User: The target is a SPOR domain-containing protein from Stutzerimonas balearica, possibly just one domain of it.

Target sequence: MRPVAPTSAPATTEAASAPVRTGWVVQVARVSNRNTAEALQERLRAEGYDAFIGDAGAMTLVYAGPLADRDEANRLRDRLSAEQRLDGIVVRIGDD

Starting nanobody: EVQLVESGGGLVQAGGSLRLSCVASGIDIERVQMAWYRQPPGNERDWVATIVWDLRDYADSVKGRFTVSRDNAKNTLYLQMNSLEPEDTATYYCWDGRSNIWGQGTLVTVSS

This is the structural model for those sequences.
């Protein structure tokens, strides 16, 4: 049996754009079922928002953003509330 | 200030049904993620059901038996529980996903 190195490909990142998401975001959901998080992400993207998913232990988070500036995230939160009737919370991610 | 008040718990026979209510103030529940959690005696709080927009999701243990819904005019979240089993015995909590606020809980006891 030959030793098979783990496919270092996941760790040997070929500079693929698998970026660490950092900055200010609008958190709109915390769910345990990833399919639910993906459905919400897809609906936000269909409405023209940048949306993505993060992990927090056993939960999956759904964000809109990221934005470099807290004031821009506040404006995004207000736009989501006014136009999509979805009230989220502004948080910073990427560094605790 | 966000407040959530659950009601509708009680003692019910296995196979029976109950509907829990959670009356909210200080938020519009149609605009936020809401969820039901439960804490069985001597155990940790477990997720039961979520509603956000028109998306609904359920823990595997309750799929097909429990239904989450809301009445936006009354700002009230519901959990319809059918085909109850003794393992559904728990304190049930309403949760506001935007503010991370919990209600006080309502006890459901399912007897055989």
């Amino acid at each position: 049996m030959r030793p098979v190195a783990p496919t270092s490909a996941p760790a040997t990142t070929e500079a693929a754009s698998a970026p660490v998401r950092t900055g200010w975001v609008v958190q709109v959901a915390r769910v345990s079922n990833r399919n639910t998080a993906e459905a919400l992400q897809e609906r936000l993207r269909a409405e023209g928002y940048d949306a993505f998913i993060g992990d927090a232990g056993a939960m999956t988070l759904v964000y809109a953003g990221p934005l470099a500036d807290r004031d821009e995230a506040n404006r995004l939160r207000d736009r989501l509330s006014a136009e999509q009737r979805l009230d989220g919370i502004v948080v910073r991610i990427g560094d605790d | 200030e966000v407040q959530l008040v659950e009601s509708g718990g009680g003692l019910v026979q296995a196979g029976g049904s109950l509907r829990l209510s959670c009356v909210a103030s200080g938020i519009d529940i149609e605009r936020v993620q809401m969820a039901w959690y439960r804490q069985p005696p001597g155990n940790e709080r477990d997720w039961v059901a979520t509603i956000v927009w028109d998306l609904r999701d359920y823990a595997d243990s309750v799929k097909g038996r429990f239904t989450v819904s809301r009445d936006n005019a009354k700002n009230t979240l519901y959990l319809q529980m059918n085909s109850l089993e003794p393992e559904d015995t728990a304190t049930y909590y309403c949760w506001d996903g935007r503010s991370n606020i919990w209600g006080q809980g309502t006890l459901v006891t399912v007897s055989s």

Where is the binding site?

Model: The modelled site spans a strand around target Ala29, a helix carrying Thr36, Leu40 and Arg43, and the stretch from Ser81 to Ile89. Numbering is sequential along each chain, not an antibody scheme. All structures and binding effects here are computed and would need experimental confirmation.

User: Call the best design so far the parent. Does p.Trp53Glu undermine what it does well?

Model: Yes, the prediction is worse. In CDR2, Trp53 lies against target Leu40, Arg43, Leu44, Gln84 and Leu86 and hydrogen-bonds to the Gln84 backbone. Glutamate keeps only the Leu86 packing. Its salt bridge to Arg43, and new packing there by binder Leu55, apparently cannot replace the broad ring.

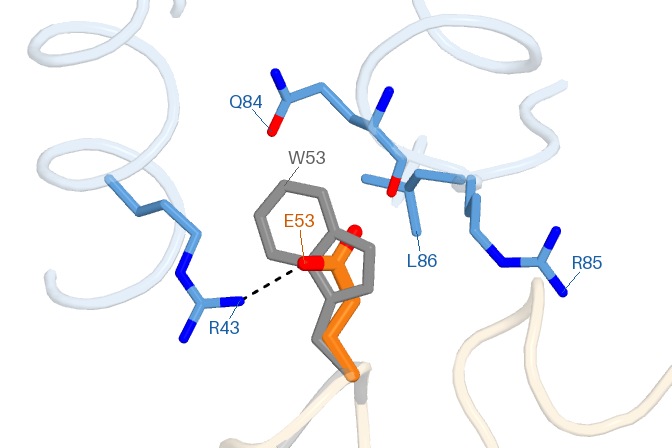
p.Trp53Glu by target Arg43, Gln84 and Leu86, with the parent overlaid on the new pose (old side chain gray, new orange, target blue). Only one of the repeated predictions is pictured each time, with dashes for its possible hydrogen bonds; the text counts only contacts that most of the models share.

User: Does p.Val32Ile/p.Leu55Glu disrupt association?

Model: Yes, predicted association weakens. Either residue at CDR1 position 32 only grazes target Asp87. In CDR2, Leu55 rests on target Ala39 and Leu40, while glutamate rests on Thr36 and Leu40. A charge may suit this nonpolar patch poorly, though neither substitution is isolated.

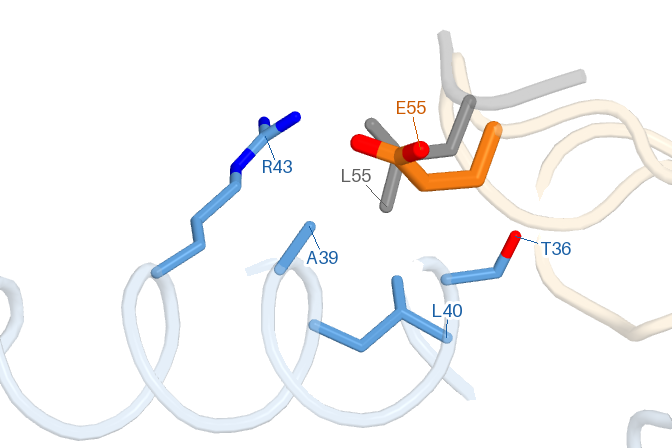
p.Leu55Glu near target Thr36, Ala39 and Leu40.

User: Does p.Gln33Met give better affinity?

Model: No, predicted affinity is poorer. Gln33 in CDR1 touches target Ala29 and hydrogen-bonds to the Arg30 backbone. Methionine reaches Ala29 and Val31 but loses that bond, a likely cost. Binder Val52 also leaves target Leu40.

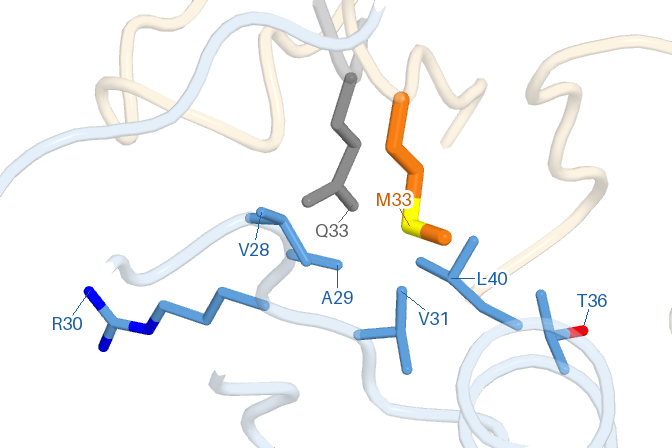
p.Gln33Met near target Ala29, Arg30 and Val31.

User: Does p.Arg31Thr/p.Leu55Val undermine the parent?

Model: Yes, it is predicted to. Arg31 in CDR1 hydrogen-bonds to target Ser81 and forms a salt bridge with Asp87. Threonine still hydrogen-bonds to Asp87 but loses the bridge and Ser81, while the shorter Val55 merely skims the helix. Either loss could outweigh binder Asp28's new salt bridge with target Arg85.

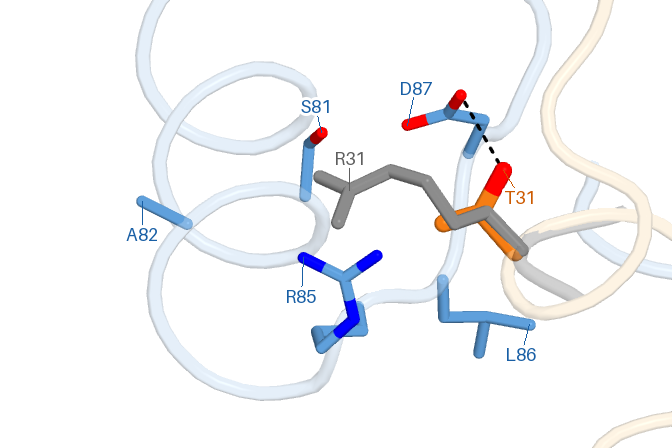
p.Arg31Thr near target Ser81, Arg85 and Asp87.

User: Does p.Glu30Asp disrupt association?

Model: No, predicted association is essentially unaffected, and the parent stays. Both acids at this CDR1 position pair with target Arg85, suggesting that length matters little. Binder Tyr37 gains a hydrogen bond to target Ser32 without evident benefit.

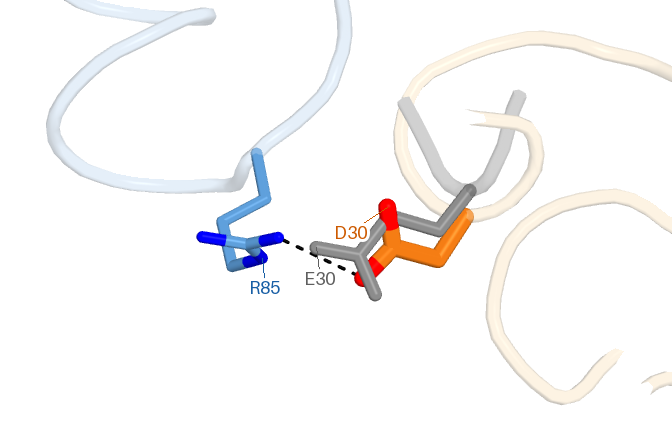
p.Glu30Asp beside target Arg85.

User: Does p.Glu30Arg/p.Val52Pro improve affinity?

Model: No, predicted affinity is far poorer, with no reliable placement of the binder. Arginine would put a positive charge where Glu30 pairs with target Arg85. Proline might distort CDR2 where Val52 meets target Leu40. Either could be responsible.

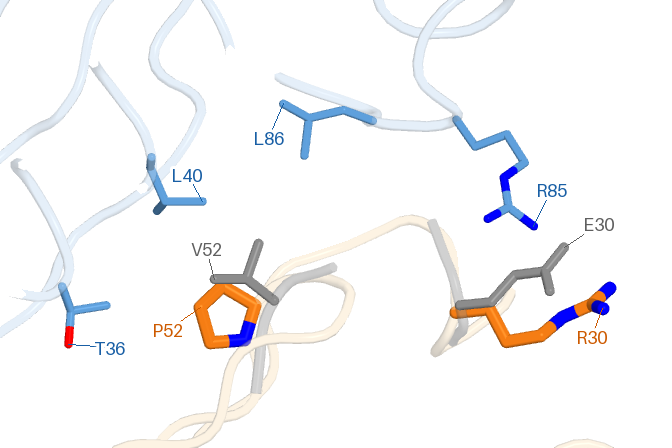
p.Glu30Arg/p.Val52Pro with target Thr36, Leu40, Arg85 and Leu86.

User: Does p.Leu55Met undermine the parent?

Model: No, it keeps pace in the predictions, without replacing it. Methionine covers target Ala39 and Leu40 as leucine does, consistent with a patch that accepts long hydrophobic side chains. Binder Gln33 also picks up target Val31.

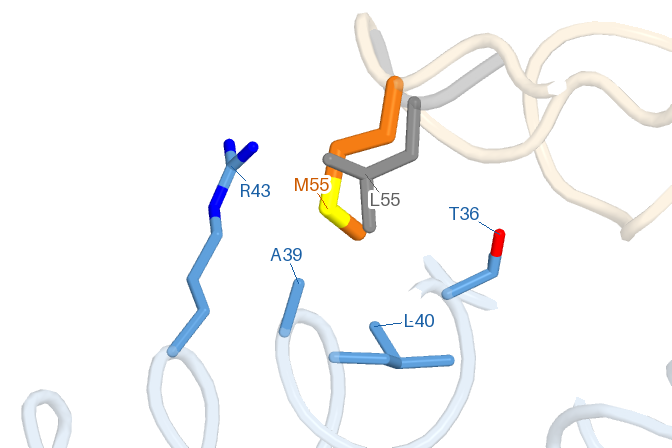
p.Leu55Met near target Ala39 and Leu40.

User: Does p.Arg31Glu disrupt association?

Model: Yes, modelled association suffers. Glutamate pairs with target Arg85, replacing a like-charge encounter, but now sits near negative Asp87 and loses the Ser81 bonds. Although binder Arg98 adds contact with target Gly88, the trade suggests Ser81 and Asp87 are the more valuable partners.

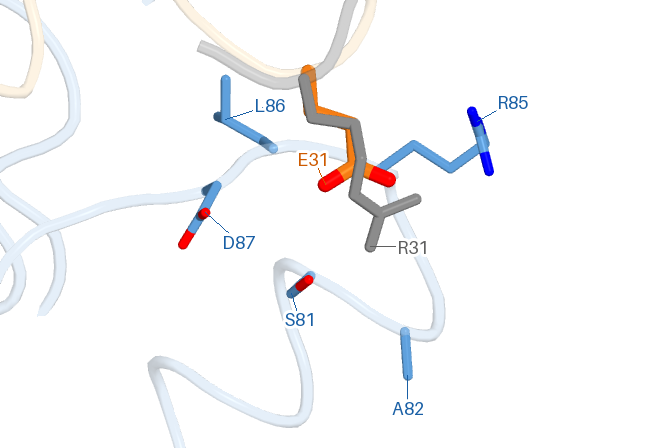
p.Arg31Glu near target Ser81, Arg85 and Asp87.

User: Does p.Arg31His/p.Asp54Glu improve affinity?

Model: No, poorer affinity is expected. Glu54 in CDR2 preserves aspartate's salt bridge with target Arg43. His31 keeps the backbone bond to target Asp87 but loses the salt bridge and the Ser81 bonds, making it the likelier, though unproven, cause.

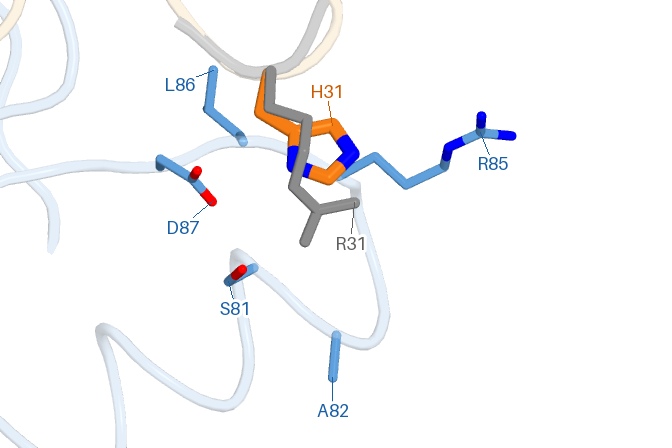
p.Arg31His near target Ser81, Arg85 and Asp87.

User: Does p.Asp57Thr undermine the parent?

Model: No, it is predicted to build on it and becomes the new parent. Asp57 in CDR2 touches and hydrogen-bonds to target Asn33 and Thr36, whereas threonine engages only Thr36. The contacts alone don't explain the gain, but a neutral side chain may be easier to shield from water.

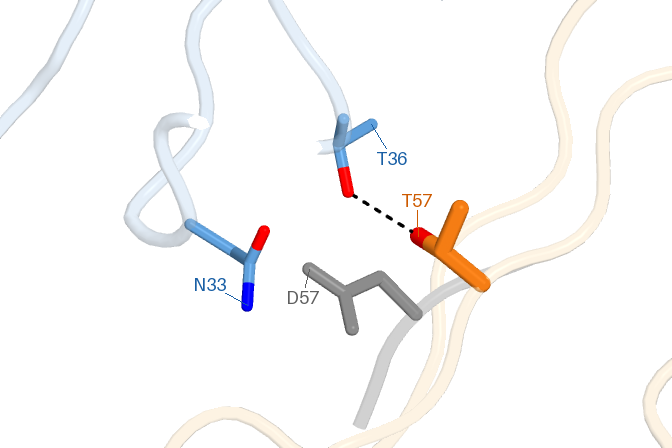
p.Asp57Thr near target Asn33 and Thr36.

User: Does p.Arg31Gly/p.Arg98Thr disrupt association?

Model: Yes, severely in the prediction, which finds no dependable pose. Glycine removes the side chain that holds target Ser81 and Asp87, while threonine shortens the CDR3 residue lying against Asp87 and Ile89. Weakening both holds on this loop may be too much.

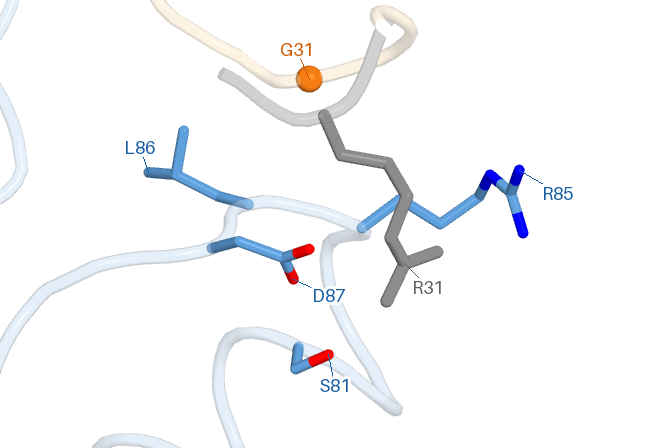
p.Arg31Gly overlaid on the parent's pose, near target Ser81 and Asp87.

User: Does p.Arg98Leu improve affinity?

Model: Yes, predicted affinity is better, and this variant becomes the parent. Arg98 forms a salt bridge with target Asp87 in the starting design, but in the Thr57 parent it only leans on Asp87 and Ile89. Leucine keeps those contacts and adds Gly88, while binder Trp95 reaches target Met59. Packing seems more useful here than charge.

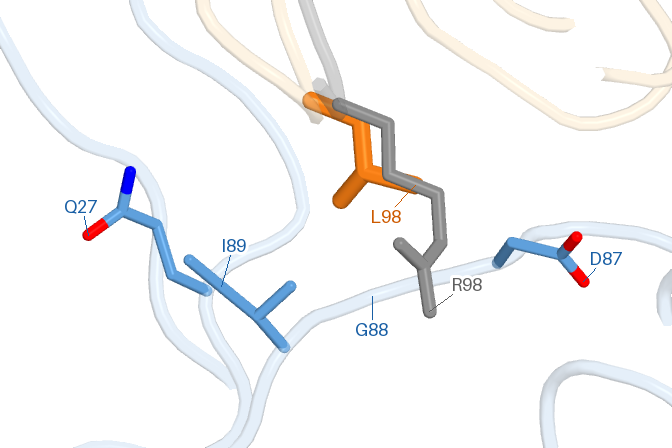
p.Arg98Leu near target Asp87, Gly88 and Ile89.

User: Does p.Arg31Leu/p.Leu98Tyr undermine the parent?

Model: Yes, the predicted result is worse. Leu31 lacks arginine's Ser81 bonds and Asp87 salt bridge to the target, the likely cost. Tyr98 retains leucine's packing, and it and binder Gly97 gain backbone hydrogen bonds to target Arg30. Binder Trp53 adds target Glu47, but Trp95 loses Met59. Tyrosine's own effect remains unresolved.

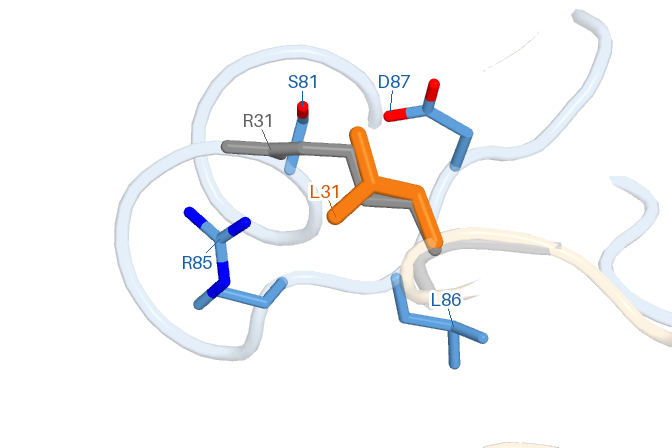
p.Arg31Leu near target Ser81, Arg85 and Asp87.

User: Does p.Thr50Ala disrupt association?

Model: Yes, predicted association is much weaker. Thr50 in CDR2 only brushes target Val31 and Thr36, and alanine makes no lasting contact. That hardly explains so large a drop, so threonine may support the loop's shape.

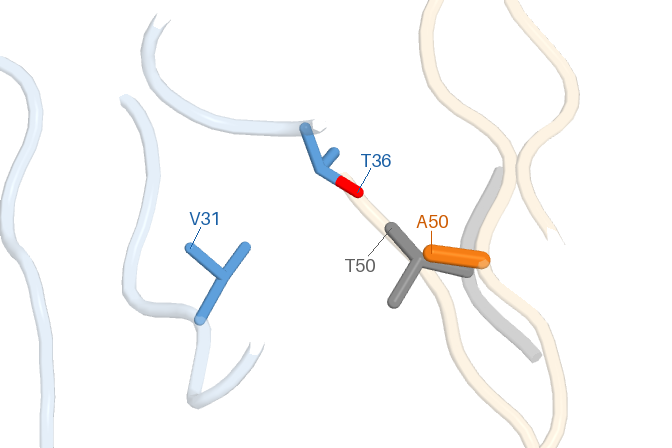
p.Thr50Ala near target Val31 and Thr36.

User: Does p.Gln33Ser/p.Val52Ile improve affinity?

Model: No, computed affinity is poorer. Ile52 adds target Leu86 to valine's Leu40 contact, but the short Ser33 loses the Ala29 packing and Arg30 backbone bond. That loss echoes Met33, although isoleucine could contribute too.

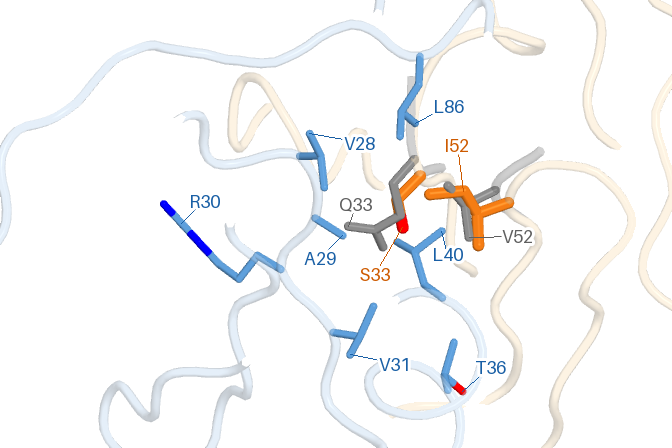
p.Gln33Ser/p.Val52Ile near target Ala29, Arg30, Leu40 and Leu86.

User: Does p.Gln33Arg undermine the parent?

Model: Yes, badly in the prediction, leaving no trustworthy pose. Arginine can donate hydrogen bonds, but it may be too long for glutamine's place against the target strand, or be repelled by Arg30 there.

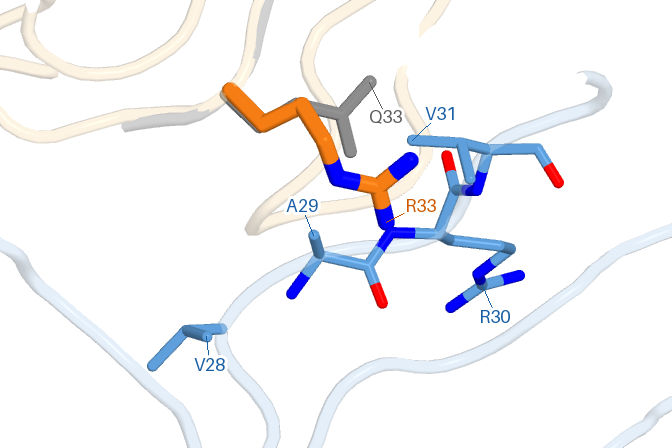
p.Gln33Arg overlaid on the parent's pose, near target Ala29 and Arg30.

User: Does p.Trp95Val/p.Asn100Trp disrupt association?

Model: No, predicted association is promoted, and both substitutions carry forward. In the parent's CDR3, Trp95 touches target Arg30 and Met59, and Asn100 touches Arg30. Val95 makes no stable contact, while Trp100 covers both. The ring may fit better from its new position, but neither substitution can be credited alone.

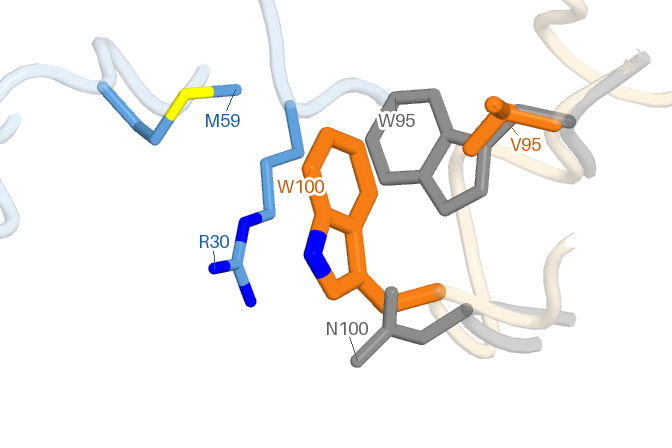
p.Trp95Val/p.Asn100Trp near target Arg30 and Met59.

User: Which design is best overall?

Model: It is p.Asp57Thr/p.Trp95Val/p.Arg98Leu/p.Asn100Trp, predicted to bind far better than the start, with a confidently modelled interface.

Final sequence: EVQLVESGGGLVQAGGSLRLSCVASGIDIERVQMAWYRQPPGNERDWVATIVWDLRTYADSVKGRFTVSRDNAKNTLYLQMNSLEPEDTATYYCVDGLSWIWGQGTLVTVSS

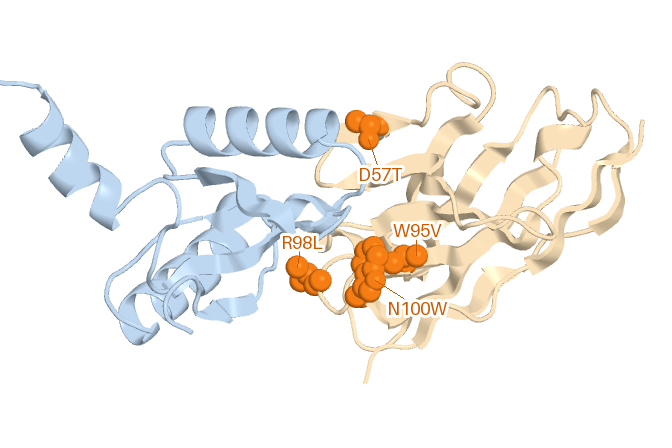
The final complex, with the target pale blue, the binder pale orange and the substituted side chains as orange spheres.

User: What does this target want from a binder?

Model: In CDR1, the predictions favor Arg31 reaching target Ser81 and Asp87, Gln33 bonding to the Arg30 backbone, and either acid at position 30 facing Arg85.

In CDR2, they favor Trp53's broad ring among target Leu40, Leu44 and Leu86, with leucine or methionine at 55 over Ala39 and Leu40. Thr50 and neutral Thr57 sit against target Thr36, and the acid at 54 pairs with Arg43.

In CDR3, they favor hydrophobic packing, with Leu98 by target Asp87 and Gly88, and Trp100, accompanied by Val95, over Arg30 and Met59.

They disfavor trading Trp53's packing for a salt bridge, trimming Thr50, and replacing Gln33 or Arg31. Glutamate or valine at 55, arginine at 30 and proline at 52 are also suspect, though each appears only alongside another substitution.